Substitutions in a minibinder against a Bacillaceae SCP2 domain-containing protein

The target, an SCP2 domain-containing protein from Bacillaceae: MNVTLLQNGTRLNIARGYLSMVAVDNFLKRINHQPVVRILVPNEPVTVLIRNRKDACYLIFSKDKVEFIKEYNGEIDCELSGEEKMIQSILDGKIRLQEAIKLRHVQIECNYRTMLLLESFFWLQRVEG

The starting design, a 63-residue minibinder: NESEEEKKAIIKDLMEQLREKLEEAGVDPDAFEKQLEDVVDGEEDEALEALQDLLDFIHDAFQ

Predicted structure:
Amino acid sequence: MNVTLLQNGTRLNIARGYLSMVAVDNFLKRINHQPVVRILVPNEPVTVLIRNRKDACYLIFSKDKVEFIKEYNGEIDCELSGEEKMIQSILDGKIRLQEAIKLRHVQIECNYRTMLLLESFFWLQRVEG
Amino acid sequence: NESEEEKKAIIKDLMEQLREKLEEAGVDPDAFEKQLEDVVDGEEDEALEALQDLLDFIHDAFQ
């Protein structure tokens, strides 16, 4: 059976990685439709490793687009680590990145400018509601 | 680790970039003047709050 037919609770557990990718896809659609955010991106792209205990993926912010990549073999500017549900909340702007860090729901490794840029990107693209 | 002055300078630079985009989009600077003033005259905490307020203004203005 394909996992797409399961009940809510079971679907969440089985499709944990899948739900994370859906949240990323929705974030990408929102941010790529608002070019004002990309004016803050420096000439060099900003690469963010997002990881949890099982999986990792990469968001790359550049002046022309933001993209999602499952495999990346270059230098990263930021590592954001946390549970999938909290990462989804940050991408949806349901919690500020700095608040999630302060409450120790996630860990971040990057310089201050990159952290502020990411907060700006995530907060400007927050989902109403 | 960045010092408080370095952090404030980073915040100010980001806010200037946002200001330029807002004016380019035709937004009257008076509409967000307080946030710009707060980043110049405030401590790091006040400057960070001013940035967050400007981001809220932008979100509301362009949604």

The site is mostly helical. Target residues I39, L40, L116, L117 and L124 provide a hydrophobic surface, accompanied by the aromatic Y112 and W123 and the charged R96, R113, E119 and R126. The binder lays its first helix against target I39, L40 and the stretch from Y112 to L117, and its third against target R96, Q98 and the stretch from E119 to R126. All structures and binding outcomes here are computational predictions, and none has been measured.

1. L48→A/H59→E seems to diminish predicted affinity sharply. In the starting design, these third-helix residues both reach the target: L48 rests on target Q98, while H59 lies against target L124 and R126 and hydrogen-bonds to the arginine. The variant cannot be placed reliably on the target, so its contacts are unknown. Alanine removes most of a hydrophobic side chain and glutamate replaces a ring with a flexible acid, and either could be responsible. The starting design remains the running best.

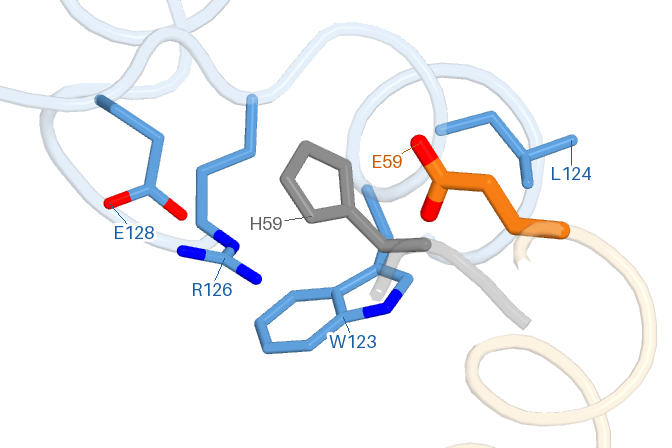
Binder H59→E near target W123, L124, R126 and E128, with the old side chain in gray, the new one in orange and target residues in blue. These views use one predicted model apiece and draw its polar contacts as dashes; the text follows the consensus of the predictions, so the two can differ.

2. In the I10→E variant, the modelled bond with the target is weaker than in the running best. Isoleucine at this first-helix position touches target Y112 and R113, whereas glutamate keeps only R113. The binder shifts, gaining contacts that include a hydrogen bond from its Q17 to target R113, but its H59 parts from target R126. A nonpolar side chain against the tyrosine ring probably holds the helix better than an added acid near the arginine. I10 stays.

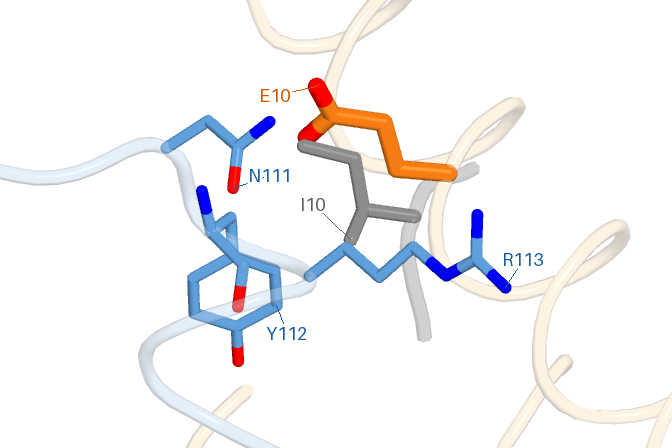
Binder I10→E beside target N111, Y112 and R113, with the old binder laid onto the new pose.

3. Predicted consequence of H59→F: binding roughly preserved. Phenylalanine cannot make the histidine's hydrogen bond to target R126, but it still lies against target L124 and R126 and also reaches E128. This suggests that ring packing can make up for the polar contact at this end of the third helix. The substitution is not carried forward.

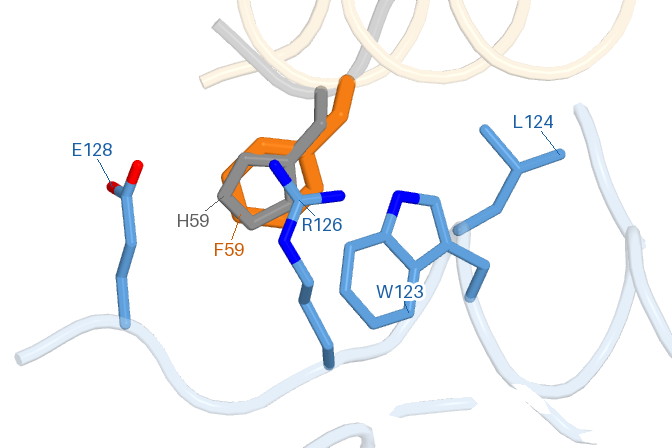
Binder H59→F with target W123, L124, R126 and E128.

4. The Q17→R/Q52→S change seems to do little to computed binding. Binder Q17, in the first helix, only grazes target I39, L40 and R113, and arginine there brings a positive charge close to R113. In the third helix, Q52 leans on target R96 and hydrogen-bonds to E119, while serine bonds to R96 instead. Binder E44 gains a hydrogen bond to target Y112, and binder H59 switches its bond from target R126 to E128. Gains and losses may cancel, and neither substitution is kept.

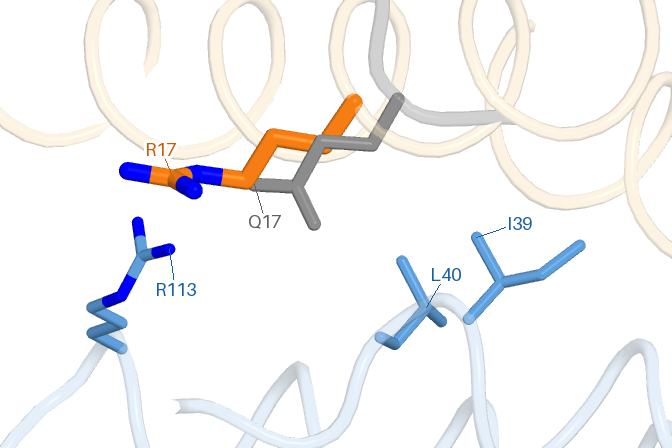
Binder Q17→R with target I39, L40 and R113.

5. Q17→E seems to leave predicted affinity intact. The glutamate turns a marginal contact into a salt bridge with target R113, although binder K21 now sits near the similarly charged target K63. Since R113 already pairs with binder D13, another acid may add little, especially where water competes for the charges. The running best is unchanged.

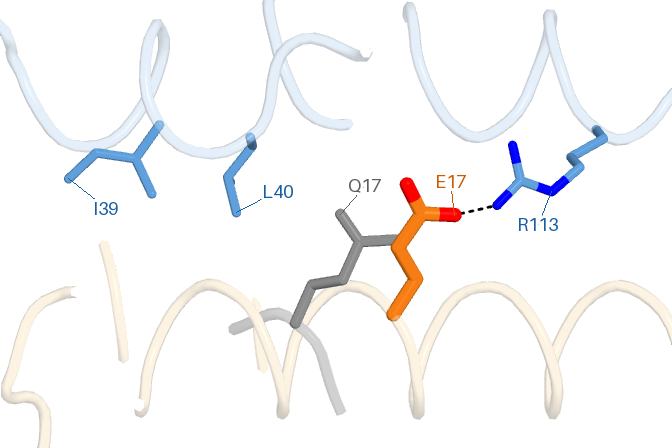
Binder Q17→E beside target I39, L40 and R113.

6. In the E6→R/D56→E variant, binding is expected to be weaker than in the running best. Position 6, in the first helix, has no lasting target contact with either side chain. In the third helix, D56 forms salt bridges with target R96 and R126 and a hydrogen bond with W123, whereas glutamate merely rests against target W123 and V127. Binder L55 and I58 also leave target L124, and binder E2 loses its bond to the target backbone, though binder K21 gains backbone bonds at target I39 and V41. The extra methylene at 56 plausibly misplaces the carboxylate, but that substitution is not tested alone. Both are dropped.

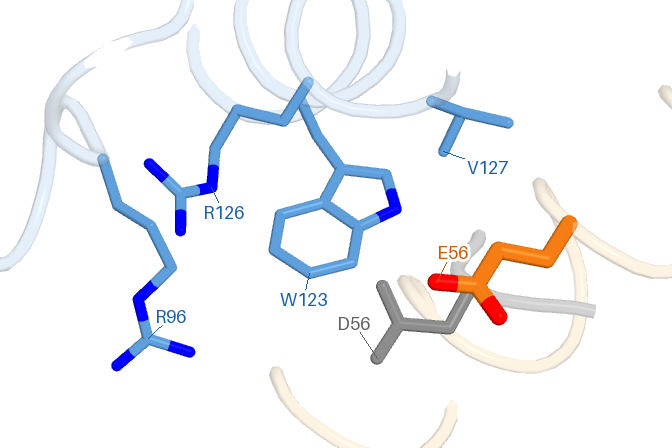
Binder D56→E among target R96, W123, R126 and V127.

7. Computed consequence of L48→Y: strengthened binding. Where leucine touches target Q98, tyrosine lies against target L116 and E119 and hydrogen-bonds to E119. Binder Q52 moves its own hydrogen bond from target E119 to R96, and binder L18 picks up target I39. Tyrosine appears to suit this boundary between nonpolar and charged surface, offering a ring to one and a hydroxyl to the other. This variant becomes the running best.

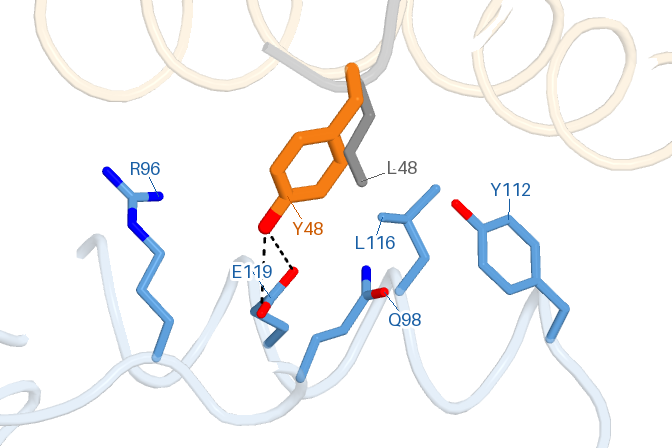
Binder L48→Y with target R96, Q98, Y112, L116 and E119.

8. The L51→M change seems to make little difference to predicted binding. At this third-helix position, leucine and methionine each sit against target L116. They are hydrophobic and similar in size, and the more flexible methionine finds no new partner, which probably explains the tie. L51 is retained.

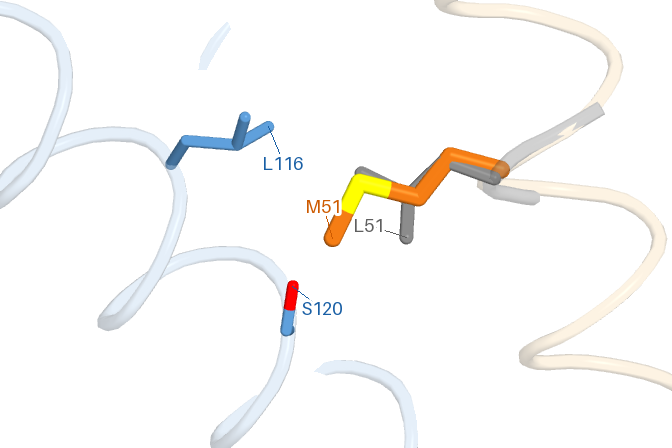
Binder L51→M near target L116 and S120.

9. E2→Y/L55→I seems to leave modelled affinity about where it is. In the binder's N-terminal loop, tyrosine keeps the contact with target Y112 but lacks the glutamate's hydrogen bond to that residue's backbone. In the third helix, isoleucine keeps the leucine's contacts with target S120 and L124 and adds W123. Binder Q17 gains a hydrogen bond to target R113, while binder L18 loses target I39. These look like modest trades, and neither substitution is adopted.

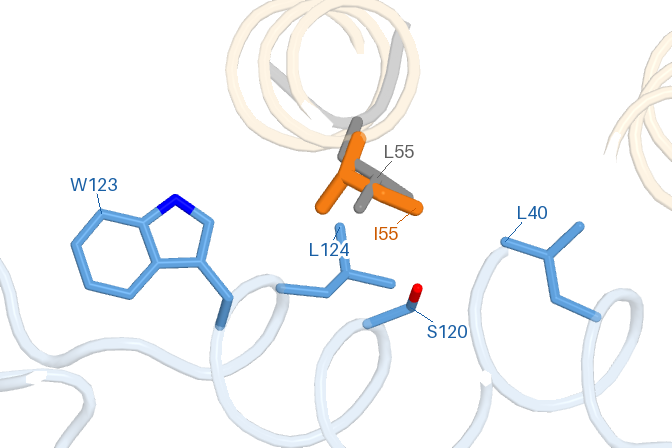
Binder L55→I with target L40, S120, W123 and L124.

10. In the D13→W variant, the predicted bond with the target is far weaker than in the running best. Aspartate at this first-helix position forms a salt bridge with target R113. With tryptophan, no dependable arrangement of the complex emerges. Loss of the charge pair is a likely cause, although the bulk of the indole could also interfere. D13 stays.

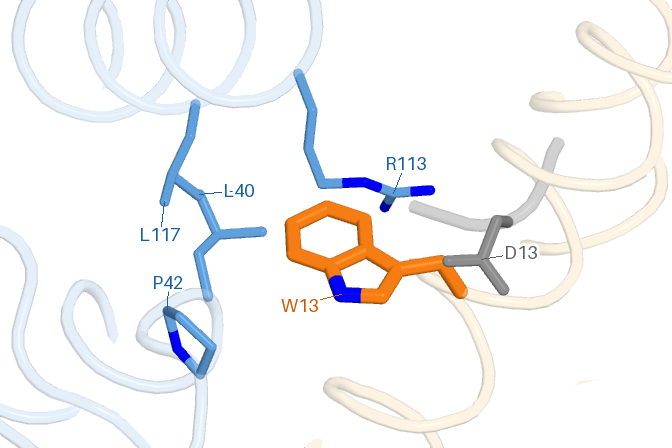
Binder D13→W near target L40, P42, R113 and L117, with the variant laid onto the earlier design's pose.

11. The Y48→M change seems to hurt computed binding. Methionine touches target Q98 and L116 but gives up the tyrosine's packing and hydrogen bond with target E119. The binder also loses the contacts of its L18 with target I39 and its L51 with target L116, along with the bond from its Q52 to target R96. A new hydrogen bond from binder E44 to target Y112 does not make up the difference. Hydrophobicity alone apparently cannot replace the ring and hydroxyl, so Y48 stays.

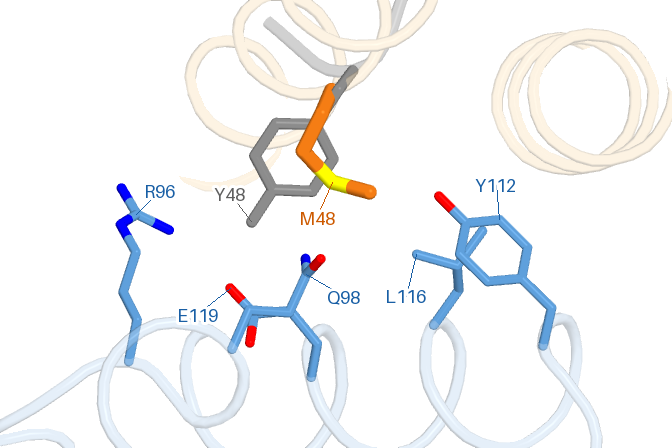
Binder Y48→M among target R96, Q98, Y112, L116 and E119.

12. Y48→I/Q52→E seems to diminish expected affinity greatly. The short, branched isoleucine only brushes target Q98 and Y112, abandoning the tyrosine's hold on L116 and E119. Glutamate at 52 still touches target R96, but loses the hydrogen bond and brings a negative charge near target E119. Binder L18 and L51 again lose target I39 and L116, respectively. Poorer packing and charge repulsion may both contribute, in shares this variant cannot separate. The pair is discarded.

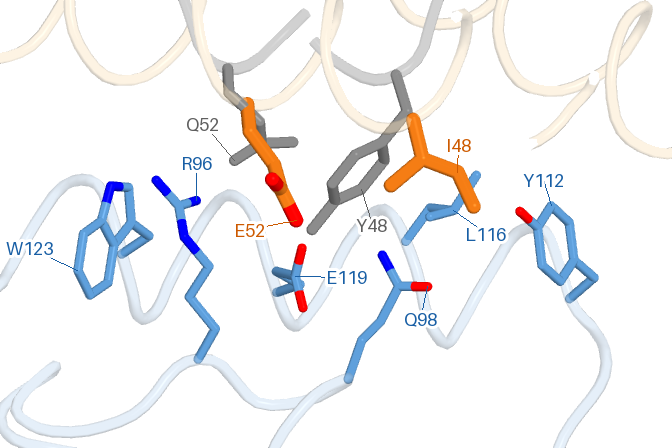
Binder Y48→I/Q52→E with target R96, Q98, Y112, L116, E119 and W123.

13. Modelled consequence of F62→R: binding largely preserved. Near the end of the third helix, phenylalanine rests on target V36. Arginine keeps that contact and adds hydrogen bonds to target Q34 and the backbone of L124. The new bonds may only repay the cost of ordering a long, charged side chain and drawing it out of water. F62 is retained.

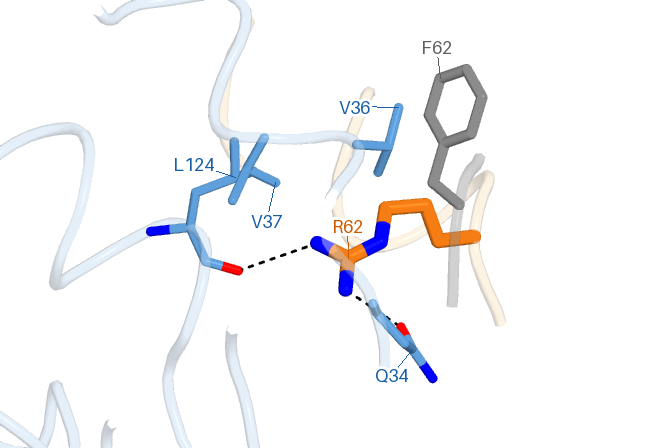
Binder F62→R beside target Q34, V36, V37 and L124.

14. The D13→Y change seems to hurt predicted binding badly. The salt bridge to target R113 is again removed, and the binder's position is again too uncertain to describe new contacts. Tyrosine's hydroxyl is apparently no substitute for a carboxylate. Because both replacements tried here are large aromatics, lost charge cannot be distinguished from added bulk. The running best keeps D13.

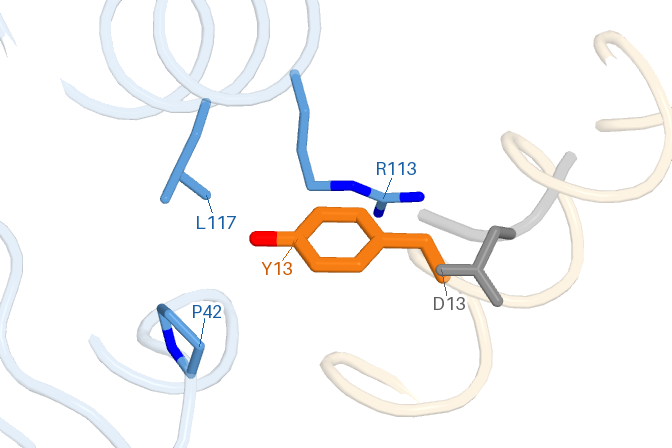
Binder D13→Y near target P42, R113 and L117, with the variant laid onto the earlier design's pose.

15. In the L18→H/Q52→M variant, the computed bond with the target is stronger than in the running best. In the first helix, L18 touches target I39 and L40, while histidine keeps L40 and hydrogen-bonds to target S120. Methionine at 52 gives up the glutamine's bond to target R96 but lies along R96, E119 and W123. Binder K21 and L22 gain contact with target L40 and binder Q17 bonds to target R113, as binder E2 leaves target Y112. The gain could come from satisfying the serine hydroxyl, from broader uncharged packing at 52, or from both. The pair joins Y48 in the running best.

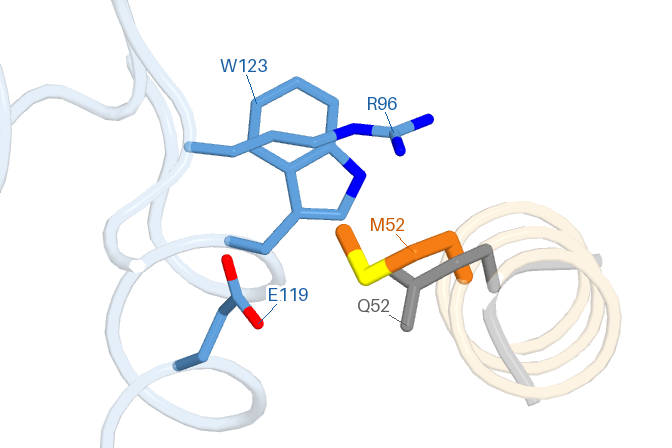
Binder Q52→M with target R96, E119 and W123.

16. Expected consequence of Q35→I/H59→F: essentially unchanged binding. Position 35, in the second helix, makes no persistent target contact before or after. In the running best, H59 lies against target R126 and E128 and hydrogen-bonds to E128 and the backbone of target L124. Phenylalanine touches the same residues without those bonds, again suggesting that a ring is enough here. Neither substitution is kept.

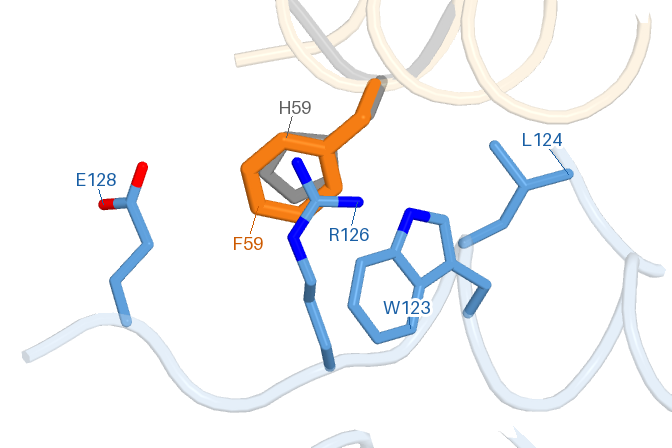
Binder H59→F among target W123, L124, R126 and E128.

The best design overall carries L18→H/L48→Y/Q52→M and is predicted to bind far better than the starting design, with a confidently modelled interface.

Its sequence: NESEEEKKAIIKDLMEQHREKLEEAGVDPDAFEKQLEDVVDGEEDEAYEALMDLLDFIHDAFQ

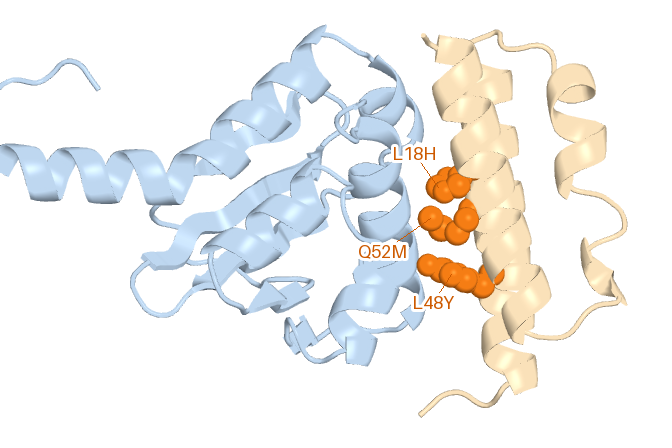
The whole final complex, with the target in pale blue, the binder in pale orange and the side chains that differ from the start as orange spheres.

For this target, the predictions favor a binder whose first and third helices cover the hydrophobic surface and meet the polar groups around it. On the first helix, they favor a nonpolar I10 against target Y112 and a small, acidic D13 paired with target R113, while binder L14, never varied, covers target L116 and L117. On the third, tyrosine is the best residue tried at 48, where it spans target L116 and E119. Histidine at 18, bonding to target S120, and methionine at 52, lying along target R96, E119 and W123, are favored as a pair. Aspartate at 56 appears worth keeping for target W123 and R126, though the evidence comes from a double substitution.

The predictions leave room for similar hydrophobic residues at binder positions 51 and 55, histidine or phenylalanine at 59, and arginine at 62, but extra polar contacts at 17 or 62 bring no clear gain. They argue against large aromatics at 13, glutamate at 10 and smaller aliphatic residues in place of Y48. Glutamate at 52, 56 or 59 also calls for caution, since each appears only in a double substitution with weaker predicted binding.